Interviewer: What is the target, and where does the binder sit?

Designer: It is 8-oxo-dGTP diphosphatase, possibly just one domain of it. The site spans a set of strands and the helices beside them.

Interviewer: The target sequence is MNEAVGAIFLSKSTGHMMLNLRSERSTYSNNWAFVGGKLEHNETPLQGLMREIKEELGNSIPNIIDIIPFDVFCTKNGKFKYYSFVIVVENEFVPTLNHESSGYAWVRIGSWPKPLHPGAKNTLLNTNLMKDFYSLWESIREGTQFVNSLPYRY

The starting minibinder, our first working design, is MTIFEALVEDVREEYGERAGDQLSLLVEVYEFKKEEGLPISDMEFRPVVTTEDGETLSGVFRLRPRNDEEFLRAVLRIFGIPPERFLRRFRRR

Structure prediction before any mutation:
Amino acid sequence: MNEAVGAIFLSKSTGHMMLNLRSERSTYSNNWAFVGGKLEHNETPLQGLMREIKEELGNSIPNIIDIIPFDVFCTKNGKFKYYSFVIVVENEFVPTLNHESSGYAWVRIGSWPKPLHPGAKNTLLNTNLMKDFYSLWESIREGTQFVNSLPYRY
Amino acid sequence: MTIFEALVEDVREEYGERAGDQLSLLVEVYEFKKEEGLPISDMEFRPVVTTEDGETLSGVFRLRPRNDEEFLRAVLRIFGIPPERFLRRFRRR
């Protein structure tokens, strides 16, 4: 089983998300992707996510306001899983990139730079997931956390 | 195993691998928030269940737990698991 994780940084103030440009040294070089990578042998998805964030961005990230599980993607043959989380920060920040990335961008929903890494493409081109992401941002921006009135009525 | 691990296993068995995986992520984030002092009082859960017929059932739920008991009971309600039945089984171990 091959498993990977991705961090979708969401700026509360702008509703933009961060994408990183993969370096020429990486697989899928010069593709735009989420911060993230493959899980190590004995990591949970969140453990792997936090390790990847530390490795790729170091101490450049600001305080995290919230972490929200977003999606679990599994290939039809069951050989690959991808776990994505939304990482909420107050404002867009300037990451300190490591040698695996050659650039970054904070982008509006729907304004994706090209080309996209296949992992990011599976998320970003899924219309339902992007509606969910926008709804999430609107909920966070309004300061109320109640999107529906009775989610567990039975 | 913990009570939350037992809950995830029950959901995976009854509602499928994807639903179990999604709940496992929610549980992990809940535990992380408690450890790091992040607010736990407004969490979102978006379970997706695929039936044997291949149909997709999904929902969007808001959880407002103040503690482990409230979190557990909220998840049990989402999946229609009677709390007394679940807790009795766990207690008799």

How do they meet?

Designer: The binder's second helix lays Leu25, Val29 and Phe32 on a largely hydrophobic target surface, while its Glu17, Arg18, Asp21 and Lys33 form salt bridges. Every structure and outcome here is a model's prediction, not a measurement.

Interviewer: What happens with glutamate 28 to proline, valine 29 to alanine and glycine 80 to glutamate in the binder?

Designer: Predicted affinity decreases sharply, and no reliable pose emerges. Glu28 had hydrogen-bonded to the target's Thr44, Leu46 and Gln47, and Val29 had rested on its Ile67, Pro69 and Phe85. Proline may disrupt the helix and alanine may leave a gap, while loop residue Gly80 had no contact to lose.

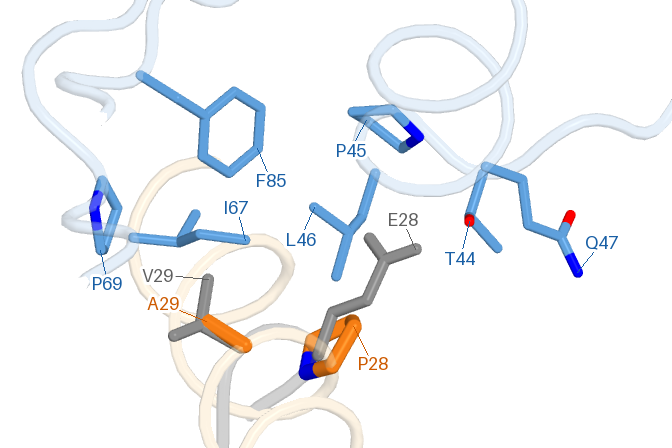
Glutamate 28 to proline and valine 29 to alanine near the target's Thr44, Leu46 and Phe85, with old side chains gray, new ones orange and target residues blue. Here and below, any dashes link polar atoms that lie close in one sampled model; a bond that most other predictions lack is treated as absent in the text.

Interviewer: And aspartate 21 to tryptophan with leucine 25 to lysine?

Designer: The pair is predicted to destabilize the complex severely, leaving its arrangement uncertain. Tryptophan cannot keep Asp21's salt bridge to the target's Lys81. Lysine puts a charge where Leu25 nestled among the target's Pro45, Pro69, Val72, Tyr83 and Phe85. Either could be costly.

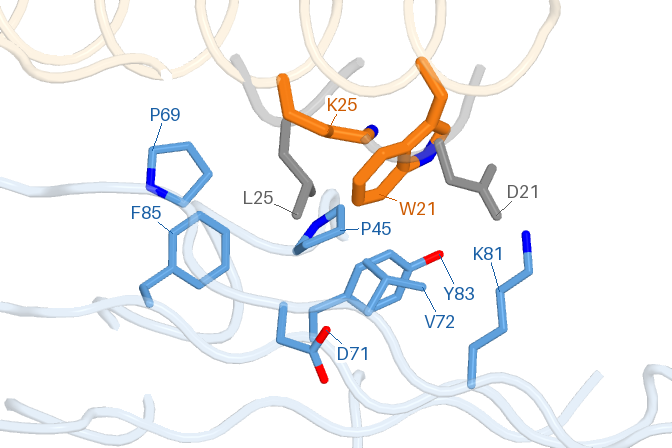
Aspartate 21 to tryptophan and leucine 25 to lysine, with the target's Val72, Lys81 and Tyr83.

Interviewer: What about glutamate 17 to lysine, leucine 25 to histidine and leucine 38 to isoleucine?

Designer: This design is far inferior by the score, with no dependable placement. Lys17 would probably repel the target's Lys81, which Glu17 paired with, and polar histidine seems ill suited to Leu25's pocket. Loop residue Leu38 only grazed the target.

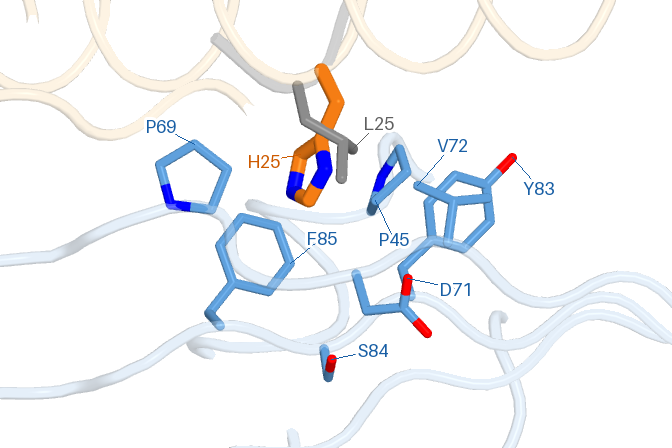
Leucine 25 to histidine among the target's Pro69, Val72, Tyr83 and Phe85.

Interviewer: Leucine 25 to arginine, valine 29 to alanine and arginine 77 to phenylalanine?

Designer: The predicted effect is strongly negative, and the pose is again unresolved. Arg77, in the third helix, had no stable contact, so lost hydrophobic packing at 25 and 29 is the likelier cause, although neither mutation appears alone.

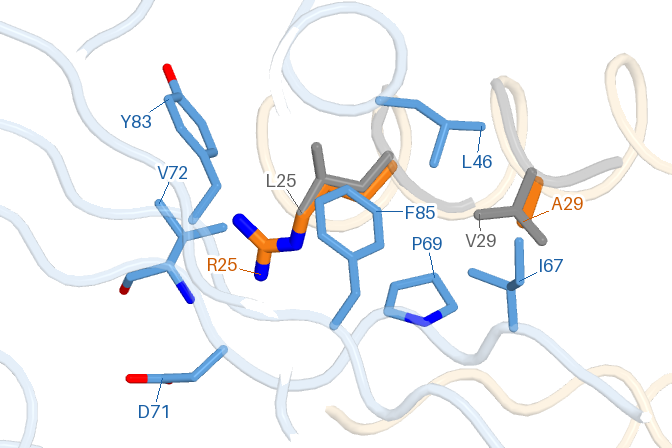
Leucine 25 to arginine and valine 29 to alanine, overlaid on the earlier pose beside the target's Pro69 and Phe85.

Interviewer: How about leucine 38 to glutamine with arginine 77 to methionine?

Designer: They are predicted to impair binding. Position 38 loses its faint touch on the target's Ile64 and Ile65, and 77 still has no lasting partner, which explains little. The starting sequence remains the working design.

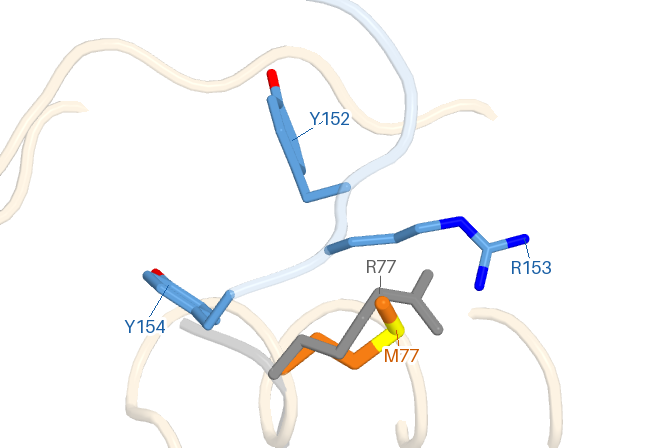
Arginine 77 to methionine, with the target's Tyr152, Arg153 and Tyr154.

Interviewer: Arginine 18 to lysine with valine 60 to serine?

Designer: Predicted affinity increases, and both mutations enter the working design. Lys18 preserves the salt bridge to the target's Asp71 and the hydrogen bond to its Val72 backbone. Loop position 60 only skims the target either way. The binder's Gln22 leaves Val72, but its Glu44 gains packing on Leu136 and a hydrogen bond to Ser139, which may explain the benefit.

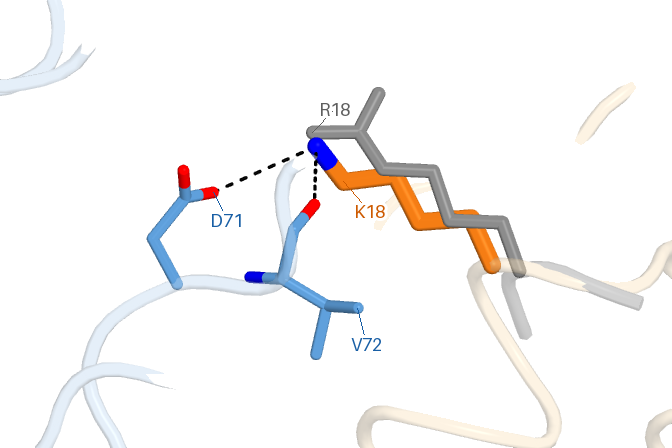
Arginine 18 to lysine beside the target's Asp71 and Val72.

Interviewer: From there, lysine 18 to isoleucine and glutamate 28 to lysine?

Designer: Binding is predicted to be greatly impaired, with no trustworthy pose. Isoleucine cannot form a salt bridge with the target's Asp71. Lysine reverses the charge at 28 and probably cannot accept the hydrogen bonds that glutamate took around the target's Thr44 and Leu46.

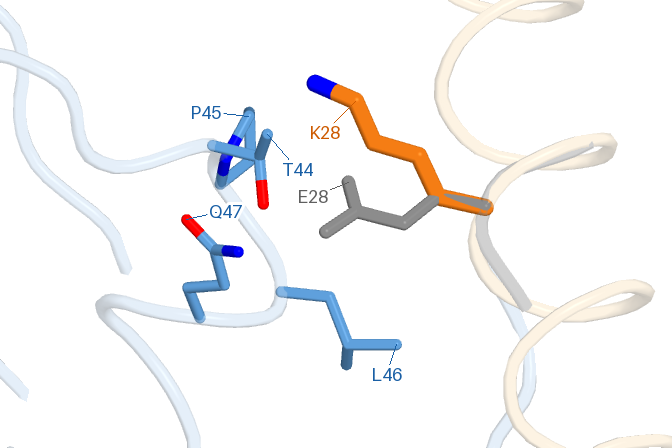
Glutamate 28 to lysine, superimposed on the earlier pose near the target's Thr44, Leu46 and Gln47.

Interviewer: What does arginine 77 to glutamate do alone?

Designer: It is predicted to stabilize the complex, and it is kept. The pose shifts, and Glu77 lies against the target's Pro151 and Tyr152, where arginine had no regular contact. A negative charge may sit more comfortably near the target's Arg153, though no salt bridge appears.

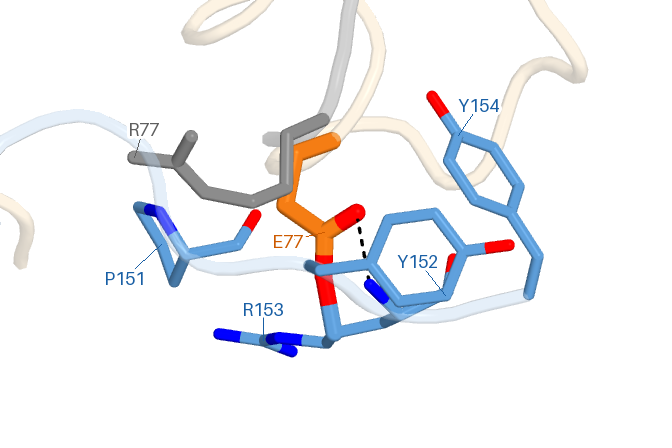
Arginine 77 to glutamate with the target's Pro151, Tyr152 and Arg153.

Interviewer: Glutamate 28 to glutamine, serine 41 to aspartate and glutamate 44 to leucine?

Designer: The result is superior by the score and becomes the working design. Gln28 gives up the target's Thr44, keeps the Leu46 backbone hydrogen bond and touches Pro45. On the binder's first strand, Leu44 loses the Ser139 hydrogen bond but packs on Ile68 as well as Leu136, plausibly a better match for those nonpolar residues. Loop position 41 stays out of contact. As the binder moves, its Leu26 reaches Pro69 and its Arg62 loses its hydrogen bond to Ser139. No single mutation can take the credit.

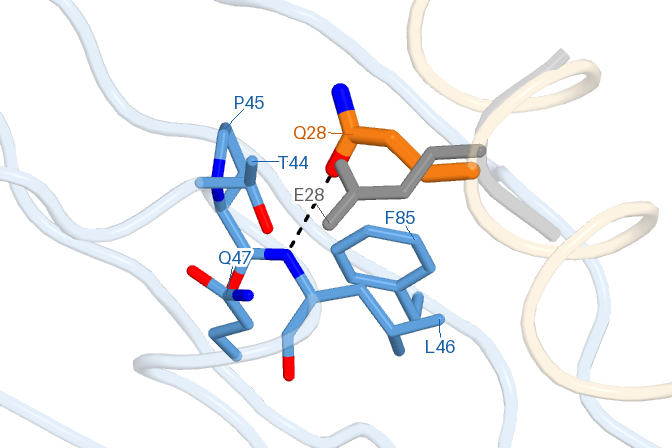
Glutamate 28 to glutamine beside the target's Thr44, Pro45 and Leu46.

Interviewer: And glutamate 52 to proline?

Designer: The predicted effect is about neutral, so it is not carried forward. Neither residue engages the target consistently, and this loop apparently tolerates proline.

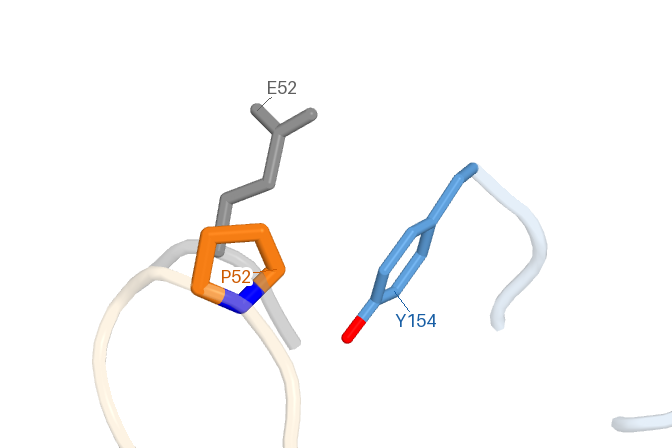
Glutamate 52 to proline, with the target's Tyr154.

Interviewer: Leucine 26 to proline, leucine 44 to arginine and arginine 62 to asparagine?

Designer: Predicted affinity decreases steeply. Pro26 still touches the target's Pro69, Arg44 adds packing and hydrogen bonds around its Ser139 and Thr144, and Asn62, on the fourth strand, meets Gln145. However, the pose changes and the binder's Lys18 loses both Asp71 and Val72. A distorted helix or a charge against hydrophobic residues could outweigh the new contacts.

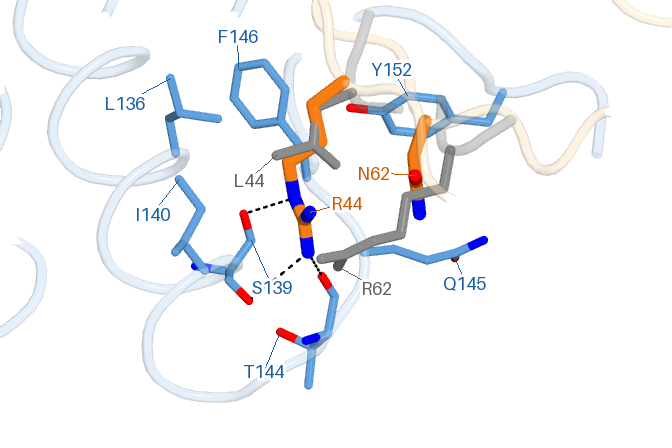
Leucine 44 to arginine and arginine 62 to asparagine near the target's Leu136, Ser139 and Gln145.

Interviewer: What about leucine 57 to glutamate?

Designer: Predicted affinity is essentially unchanged, and the leucine stays. This third-strand position loses its packing on the target's Arg153, while the binder shifts so that its Leu44 and Ser60 reach Tyr154. The loss and gains may cancel.

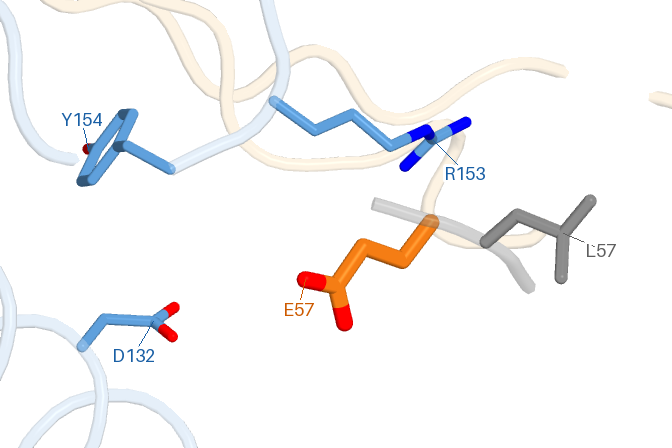
Leucine 57 to glutamate, with the target's Asp132, Arg153 and Tyr154.

Interviewer: Serine 60 to isoleucine with phenylalanine 61 to tyrosine?

Designer: These are predicted to improve binding, and the working design takes both. Ser60 hardly reached the target, whereas Ile60 packs against its helix at Asp132, Ser135 and Leu136. Tyr61 gives up phenylalanine's contacts with Ser149 and Leu150. In the shifted pose, the binder's Gln22 hydrogen-bonds to the Phe70 and Val72 backbone, while its Phe32 leaves Met50 and Ile67. Isoleucine's larger nonpolar surface may help, but its effect is not isolated.

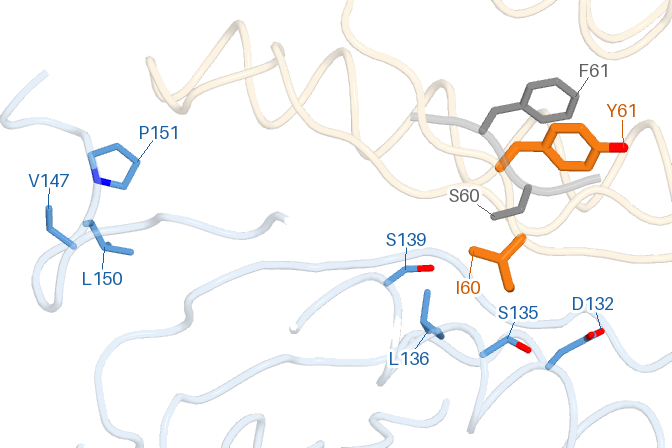
Serine 60 to isoleucine and phenylalanine 61 to tyrosine, with the target's Asp132, Leu136 and Leu150.

Interviewer: Glutamine 22 to isoleucine?

Designer: The two designs are about equal by the score, so glutamine remains. With the pose adjusted, isoleucine packs on the target's Asp71 and Val72, perhaps making up for the lost backbone hydrogen bonds.

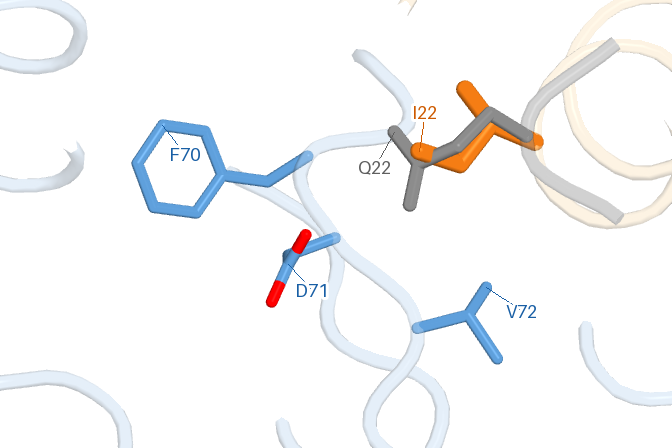
Glutamine 22 to isoleucine beside the target's Phe70, Asp71 and Val72.

Interviewer: And arginine 62 to glutamine?

Designer: The predicted effect is negative, and the mutation is dropped. Arg62 had a salt bridge with the target's Glu142 and a hydrogen bond to its Ser139 backbone, while Gln62 just rests on Gln145. The binder moves, its Gln22 loses its contacts, and new packing by its Phe32 and Val49 apparently cannot compensate. Arginine's charge and reach probably help hold this pose.

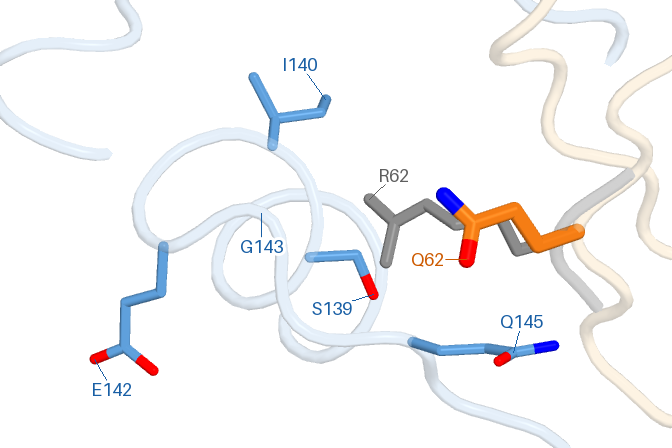
Arginine 62 to glutamine near the target's Ser139, Glu142 and Gln145.

Interviewer: Which design comes out best overall?

Designer: The one carrying Lys18, Gln28, Asp41, Leu44, Ile60, Tyr61 and Glu77. It is far superior to the start by the score, with a confidently predicted interface.

Its sequence is MTIFEALVEDVREEYGEKAGDQLSLLVQVYEFKKEEGLPIDDMLFRPVVTTEDGETLSGIYRLRPRNDEEFLRAVLEIFGIPPERFLRRFRRR

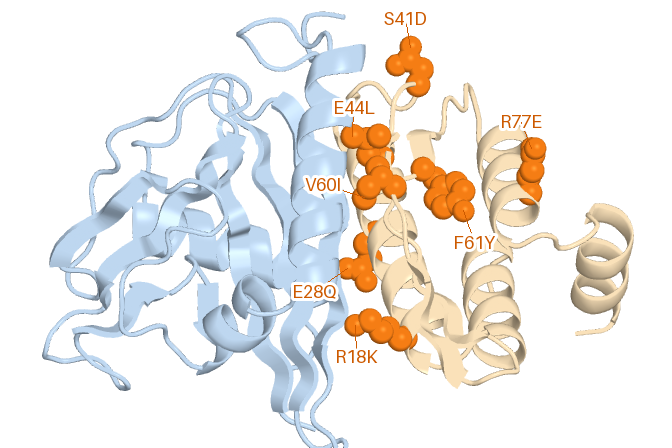
The final complex, with the target pale blue, the binder pale orange and side chains that differ from the start as orange spheres.

Interviewer: So what does this target want from a binder?

Designer: The predictions favor a helix with hydrophobic side chains at 25, 29 and 32, facing the target's Pro69, Phe85 and Leu46. Around them, they favor acids at binder positions 17 and 21 for Lys81, bases at 18 and 33 for Asp71 and Asp66, and a hydrogen-bond acceptor at 28. Position 22 takes glutamine or isoleucine.

Against the target's helix, the favored design has nonpolar residues at 44 and 60 on Leu136, with arginines at 46 and 62 pairing with Asp132 and Glu142. Glutamate is preferred to arginine at 77.

The predictions argue against glutamine at 62. They also caution against proline in the binding helix, polar residues at 25, alanine at 29, losing the charge at 18, lysine at 28 and arginine at 44, although each of those appears only alongside other mutations.